# Reading a minibinder's interface, replacement by replacement

The target is an EF-hand domain-containing protein from Aeromicrobium.

Target sequence, possibly a single domain of the protein: MAHLSDEHLKAAQAVVERVGAYQETAPDRDTAKELRDGMEEAGVALSDGDLATLVDAIDDRGVVDVAEVLG

Starting minibinder: SEEELIDLIYEFYIAFEKFRISPSPEPIRDYNEALERLEEYADDYDELIEVAESMPGVPEWFIDFFEKVIKRRRQ

Folding the sequences together gives this model.
Amino acid sequence: MAHLSDEHLKAAQAVVERVGAYQETAPDRDTAKELRDGMEEAGVALSDGDLATLVDAIDDRGVVDVAEVLG
Amino acid sequence: SEEELIDLIYEFYIAFEKFRISPSPEPIRDYNEALERLEEYADDYDELIEVAESMPGVPEWFIDFFEKVIKRRRQ
């Protein structure tokens, strides 16, 4: 599991929730781009591997739990 | 009370709209705080959804989103 502080984990979770909501209403949106941009704006640094893992989970299930997916 | 719950749901909806527009640290904090207040106020998931469904000005897509987020975070 990545070294995320509790605050960064909460921020990452919010970004995933936003991206998952867009998945529901705008299926043509680029999940990877939205997730990467959102995390950067939120100040959360995730590895490329962690980002790819979350992208796959979001594409498969929508809103997911970051700690569960990356844990 | 239902009036307090309605107020909390509106605050969460507004915080989410602000976060959607500007996903910076402050809107994220506001979004998470609004959600935490809802979770602390109401233990009854069904009550939360019923109240949200009765509220004017709350779109159906937000109700679907709200249900998914509340369920996911409460596990």

All structures and binding outcomes described here come from computation, and none has been measured.

## Around target A21, K10 and R18

The first variant changes F to E at position 65, in helix 4 of the binder, and scores far below the starting design. The original phenylalanine rests against target E17 and A21, whereas with glutamate the binder cannot be placed reliably on the target. A likely reason is that the replacement removes a broad nonpolar surface and brings a negative charge close to the acidic E17. The starting design remains the baseline, the best design so far, on which each new variant is built and against which it is judged.

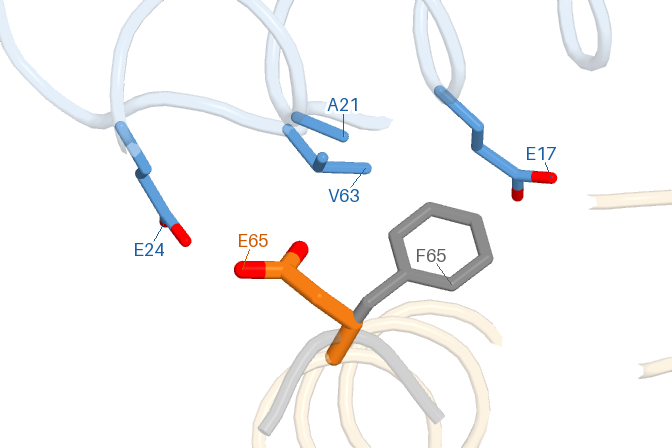
F to E at binder position 65, with the old side chain in gray, the new one in orange, and target E17, A21, E24 and V63 in blue. Only one of the repeated predictions is pictured each time, with dashes for its possible hydrogen bonds; only those that persist from model to model count as bonds in the text.

In helix 2, N to D at position 32 is predicted to be deleterious. Binder N32 forms a hydrogen bond with the backbone of target K10, and the variant has no dependable binding geometry. Asparagine and aspartate are almost identical in shape, but only asparagine normally donates a hydrogen bond from its side chain. Losing that donor may explain the drop, and the baseline keeps N32.

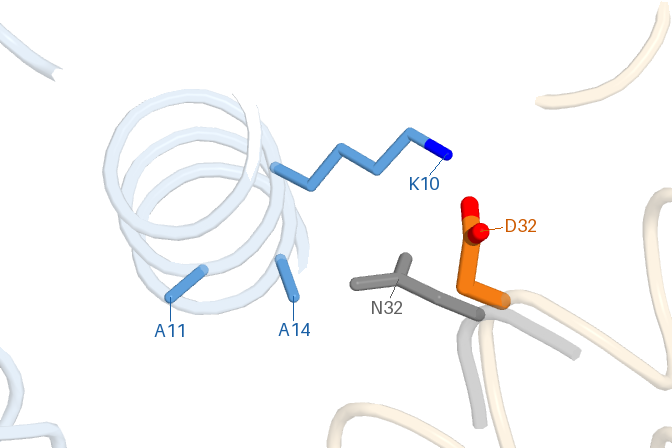
N to D at binder position 32, beside target K10, A11 and A14.

Changing F to L at position 19, in helix 1, is expected to enhance affinity greatly. Like phenylalanine, leucine lies against target A14 and R18, but it adds a backbone hydrogen bond to R18. Contacts appear elsewhere too: binder S22 hydrogen-bonds to target E41, binder P23 meets target G38, and binder I28 reaches target A14. The smaller side chain seems to let this whole region settle closer. This variant becomes the baseline.

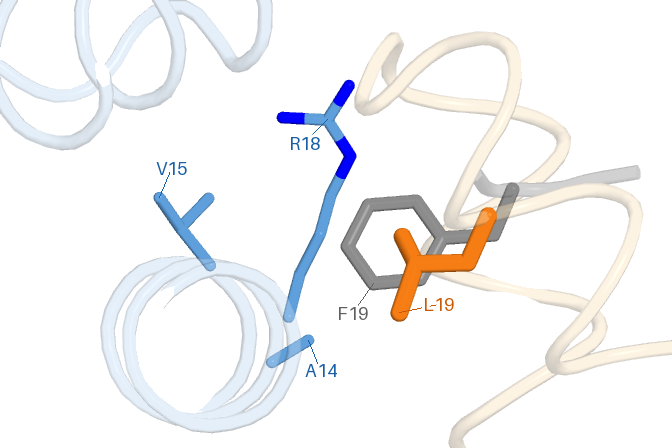
F to L at binder position 19, with target A14, V15 and R18.

## The target's V63 loop and the patch around A42

The replacement R to V at position 72, in helix 4, is predicted to be beneficial. In the baseline, the arginine hydrogen-bonds to the backbone of target V63. Valine gives up that bond and instead sits against V63, V64 and D65 of the same target loop. A compact hydrophobic group plausibly suits the loop's valines better than a long, flexible, charged one. Binder V72 is carried forward alongside L19.

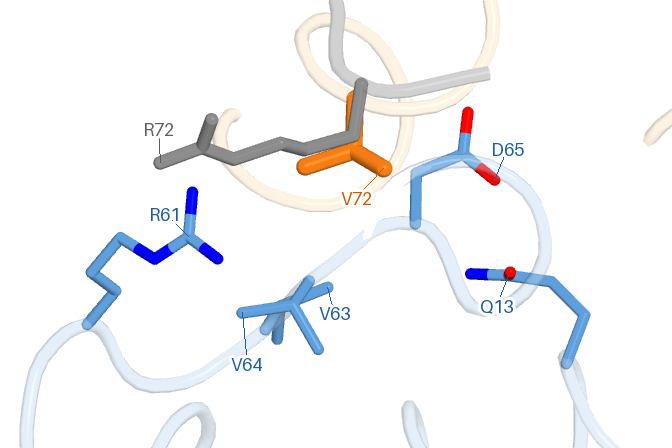
R to V at binder position 72, near target Q13, R61, V63, V64 and D65.

A variant with I to F at position 28, in helix 2, scores far below the baseline. Isoleucine fits against target A11, A14 and A42. Phenylalanine leaves A11 and reaches target V15 and E41, but its neighbors suffer: binder R20 and S22 lose their hydrogen bonds to target R18 and E41, respectively, and binder P23 comes away from R18. The ring is probably too bulky here and displaces the adjoining loop, so I28 stays.

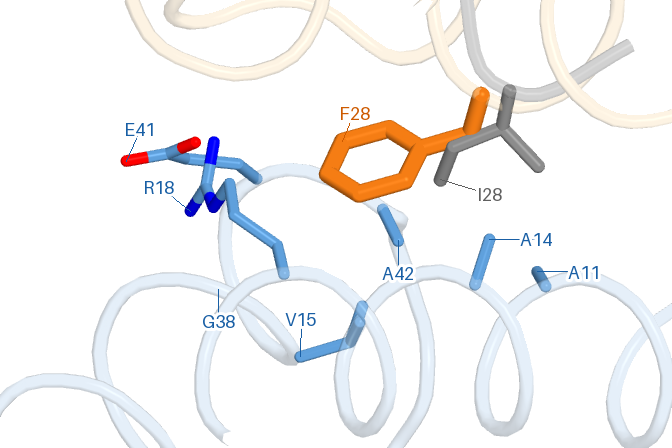
I to F at binder position 28, among target A11, A14, V15, R18, G38, E41 and A42.

Back in helix 4, K to E at position 68 is predicted to be neutral. The lysine lies against target E24 and forms a salt bridge with it. Glutamate instead touches target V63 and hydrogen-bonds to its backbone. Either the new contact compensates or the salt bridge contributes little, as is common for charge pairs exposed to water. The baseline is unchanged.

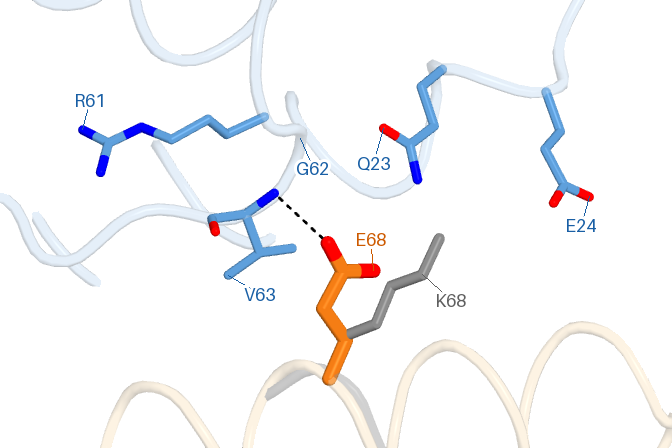
K to E at binder position 68, with target Q23, E24, R61, G62 and V63.

The replacement I to L at position 28 is expected to reduce affinity. Leucine maintains contact with target A14 and A42 but no longer reaches A11. The two side chains have the same composition and differ in where they branch, which suggests that this patch of alanines is sensitive to shape as well as size. Isoleucine is retained.

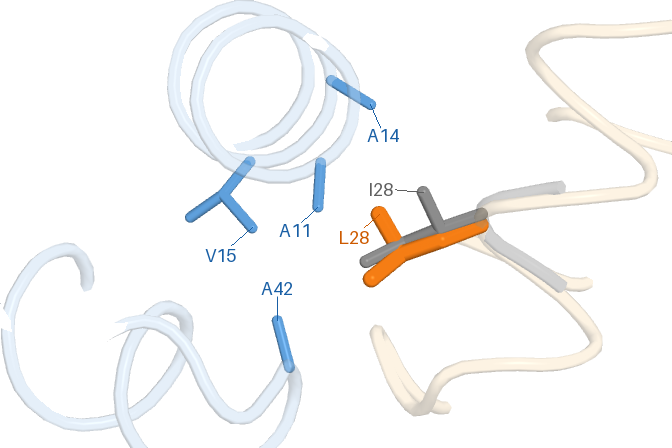
I to L at binder position 28, beside target A11, A14, V15 and A42.

With K to A at position 68, the design scores about level with the baseline. Alanine cannot form the lysine's salt bridge to target E24 and simply rests against target V63. It also lacks the polar group that glutamate offers at this position, which strengthens the inference that the salt bridge is dispensable. The replacement is not adopted.

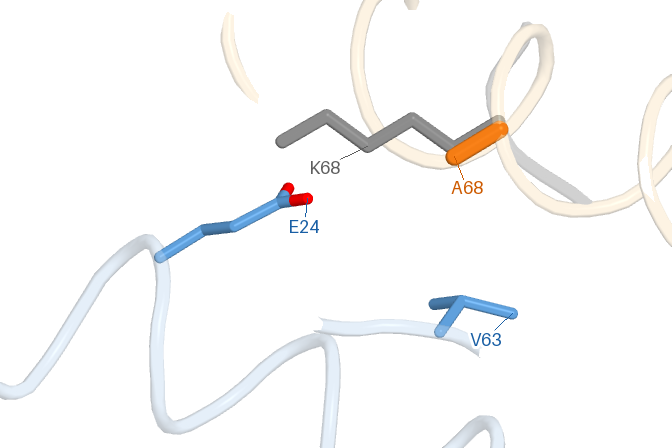
K to A at binder position 68, with target E24 and V63.

## Along the target helix from K10 to A21

In helix 1, F to P at position 16 is predicted to be strongly deleterious. The phenylalanine only grazes target R18 and A21, yet the proline variant yields no trustworthy bound arrangement. Proline has no backbone amide hydrogen and tends to kink a helix. The damage therefore probably comes from distorting the helix that also presents binder L19 and R20, and the baseline keeps F16.

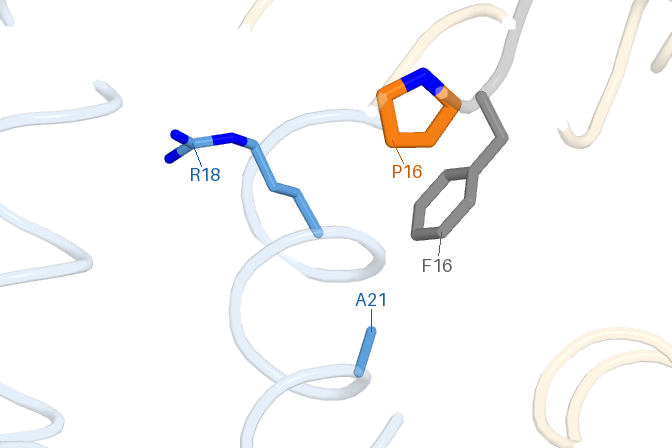
F to P at binder position 16, with the variant laid onto the earlier design's pose beside target R18 and A21.

The next variant combines L to F at position 19 with Y to F at position 31, in helix 2, and scores far below the baseline. Binder F19 still touches target A14 and R18 but lacks the backbone hydrogen bond to R18. Binder F31 stays against A14 but, without a hydroxyl, loses the hydrogen bond to target E17. Binder P23 also parts from target G38, and binder I28 from A14, while binder Q75 gains hydrogen bonds to target D65 and E68. Undoing the earlier favorable replacement at position 19 is a plausible cause, but the share due to position 31 cannot be separated. Neither replacement is kept.

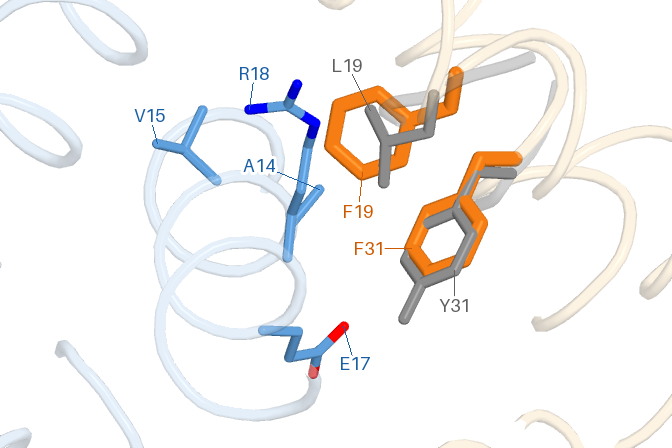
L to F at binder position 19 and Y to F at position 31, with target A14, V15, E17 and R18.

Changing N to W at position 32 is expected to reduce affinity. Tryptophan preserves the hydrogen bond to the backbone of target K10 and spreads across target K10, Q13 and A14. Binder F16 and F65 also gain contact with target R18 and V63, respectively, while the salt bridge from binder E36 to K10 disappears. These contacts do not clearly explain the result, though they show that touching more of the target need not improve a prediction. The baseline retains N32.

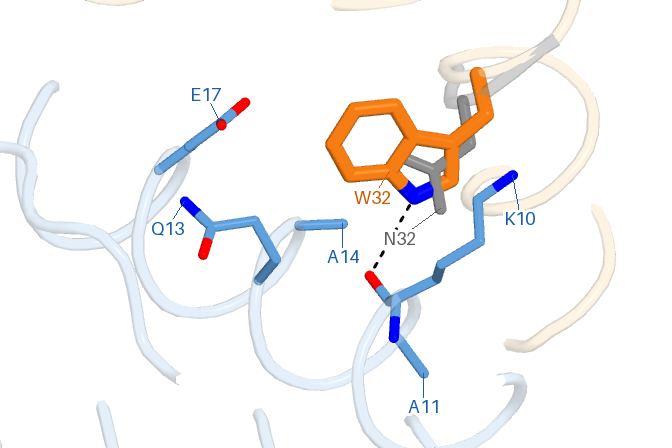
N to W at binder position 32, alongside target K10, A11, Q13, A14 and E17.

The replacement F to L at position 16 is predicted to be neutral. The ring's faint contact with target R18 and A21 gives way to a leucine with no persistent target contact. Leucine is comfortable in a helix, so this result supports the idea that proline's cost arises from the backbone more than from the missing ring. The baseline stays as it is.

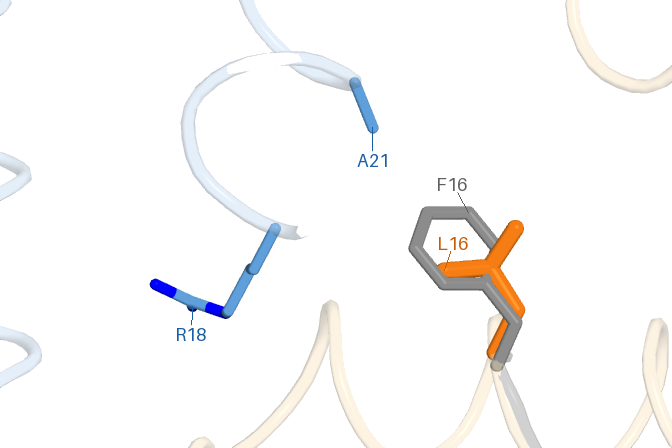
F to L at binder position 16, near target R18 and A21.

## Around target E41, E24 and A14

In the loop between binder helices 1 and 2, P to E at position 23 scores below the baseline. Proline nestles against target R18, G38 and E41, and its backbone hydrogen-bonds to that of target A42. Glutamate merely brushes E41. The hydrogen bonds from binder R20 and S22 are lost too, and binder I28 trades contact with target A14 for E41. Proline's rigidity may hold this loop in a useful shape, and a negative charge beside E41 may add repulsion. P23 is kept.

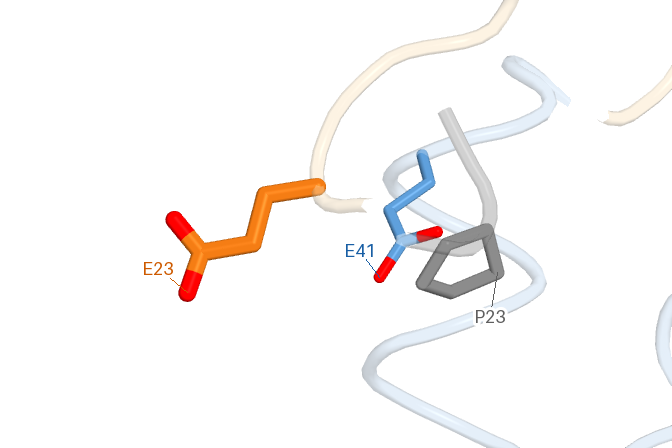
P to E at binder position 23, with the old binder laid onto the new pose beside target E41.

Changing K to V at position 68 is expected to leave affinity about the same. Valine gives up the lysine's contact and salt bridge with target E24 and leans on target V63. Acidic, small and branched side chains all score much like lysine here, so the position appears tolerant. The baseline again keeps K68.

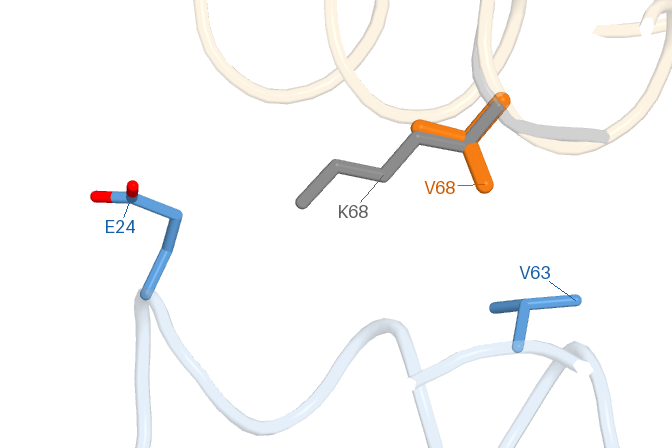
K to V at binder position 68, with target E24 and V63.

A variant carrying L to A at position 19 is predicted to be strongly deleterious. Leucine covers target A14 and R18 and makes a backbone hydrogen bond to R18, whereas with alanine the binder's placement becomes uncertain. Read together with the phenylalanine results, this suggests a preferred size: a methyl group fills too little space and an aromatic ring too much. L19 remains.

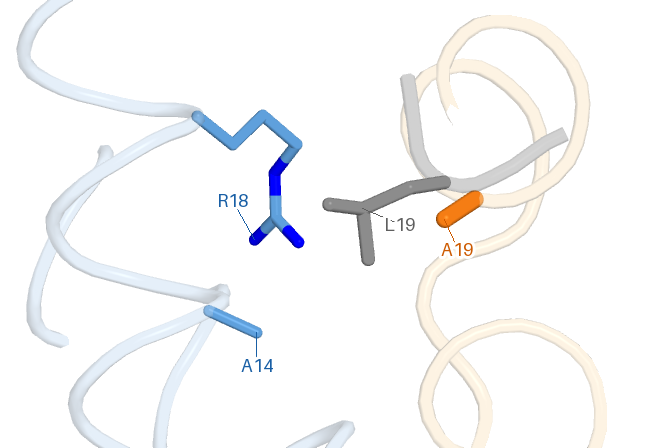
L to A at binder position 19, beside target A14 and R18.

Pairing I to T at position 28 with R to K at position 73, in helix 4, is expected to reduce affinity sharply. In the baseline, binder I28 contacts target A11, A14 and A42, and binder R73 forms a salt bridge with target E17. The variant gives no reliable complex to compare. Threonine may be too small and polar for the alanines, and lysine may not reproduce arginine's reach and hydrogen bonding. Either or both could be responsible, and neither is carried forward.

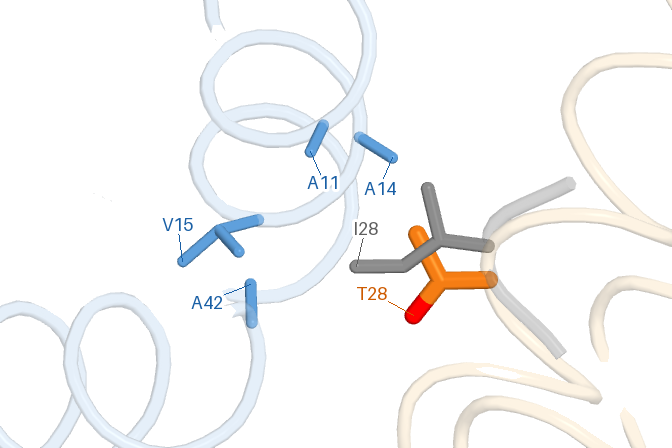
I to T at binder position 28, with target A11, A14, V15 and A42.

## Where binder helix 4 faces the target

With V to L at position 72, the variant scores about the same as the baseline. Leucine lies against target V63, V64 and D65, just as valine does. This target loop seems to accept either aliphatic side chain, with no evident reward for the extra carbon, so V72 stays.

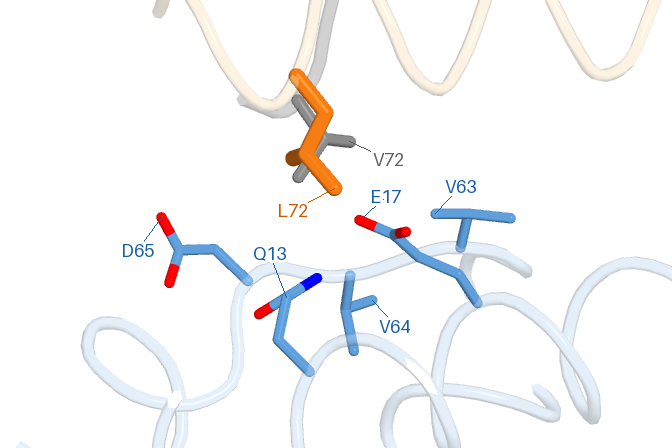
V to L at binder position 72, near target Q13, E17, V63, V64 and D65.

Together, L to V at position 38, in helix 2, and D to K at position 64, in helix 4, are predicted to be beneficial. Position 38 has no lasting contact with the target before or after. Binder D64 places a negative charge near target E24, whereas lysine carries the opposite charge and makes only glancing contact with it. Relief of repulsion is a reasonable explanation, but an effect of V38 within the binder cannot be excluded. The gain comes despite the loss of the salt bridges from binder E36 to target K10 and from binder K68 to target E24. Both replacements enter the baseline.

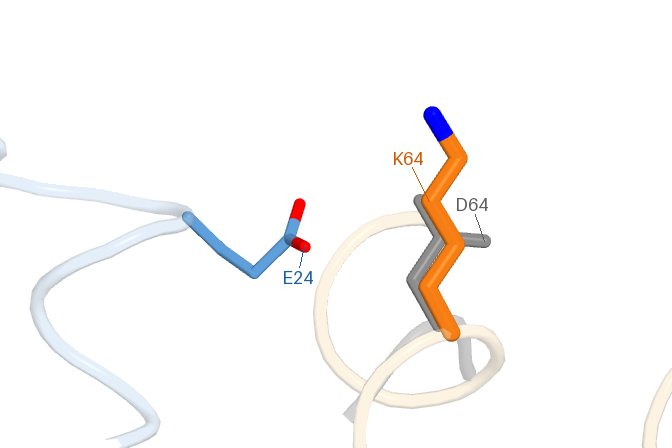
D to K at binder position 64, beside target E24.

## The whole interface

The best design carries F to L at position 19, L to V at position 38, D to K at position 64 and R to V at position 72. It scores far above the starting design, and its interface is predicted with confidence.

Final sequence: SEEELIDLIYEFYIAFEKLRISPSPEPIRDYNEALERVEEYADDYDELIEVAESMPGVPEWFIKFFEKVIKVRRQ

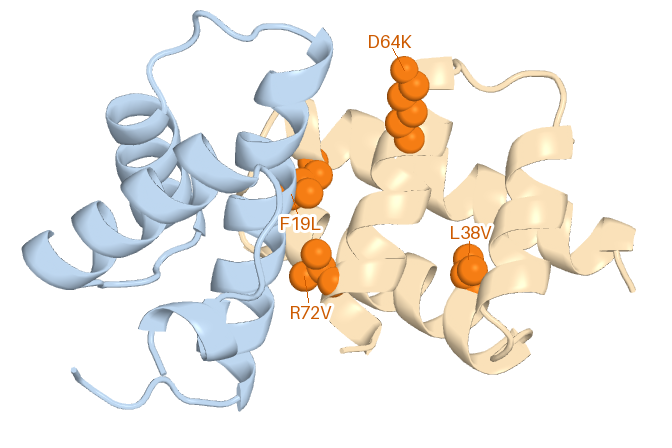
The whole final complex, with the target in pale blue, the binder in pale orange and the side chains that differ from the start as orange spheres.

The predictions favor closely fitted nonpolar side chains along the target helix bearing A11, A14, R18 and A21. Binder position 19 does best with leucine, and both phenylalanine and alanine fare much worse. Position 28 prefers isoleucine to leucine or phenylalanine, and position 65 strongly prefers phenylalanine to glutamate. In the binder's loop, proline is favored at position 23, where it meets target R18, G38 and E41.

Polar contacts surround this modelled core. Binder R20 and S22 hydrogen-bond to target R18 and E41, and binder Y31 and R73 engage target E17, although none of these is tested alone. Binder N32, at the backbone of target K10, is preferred to aspartate or tryptophan.

Toward the target's V63 loop, the predictions favor valine or leucine at binder position 72 and allow considerable freedom at position 68. Lysine at position 64 is favored together with valine at position 38. They argue against proline at position 16 in helix 1, against aromatic bulk at positions 19, 28 and 32, and against acidic side chains at positions 23, 32, 65 and probably 64.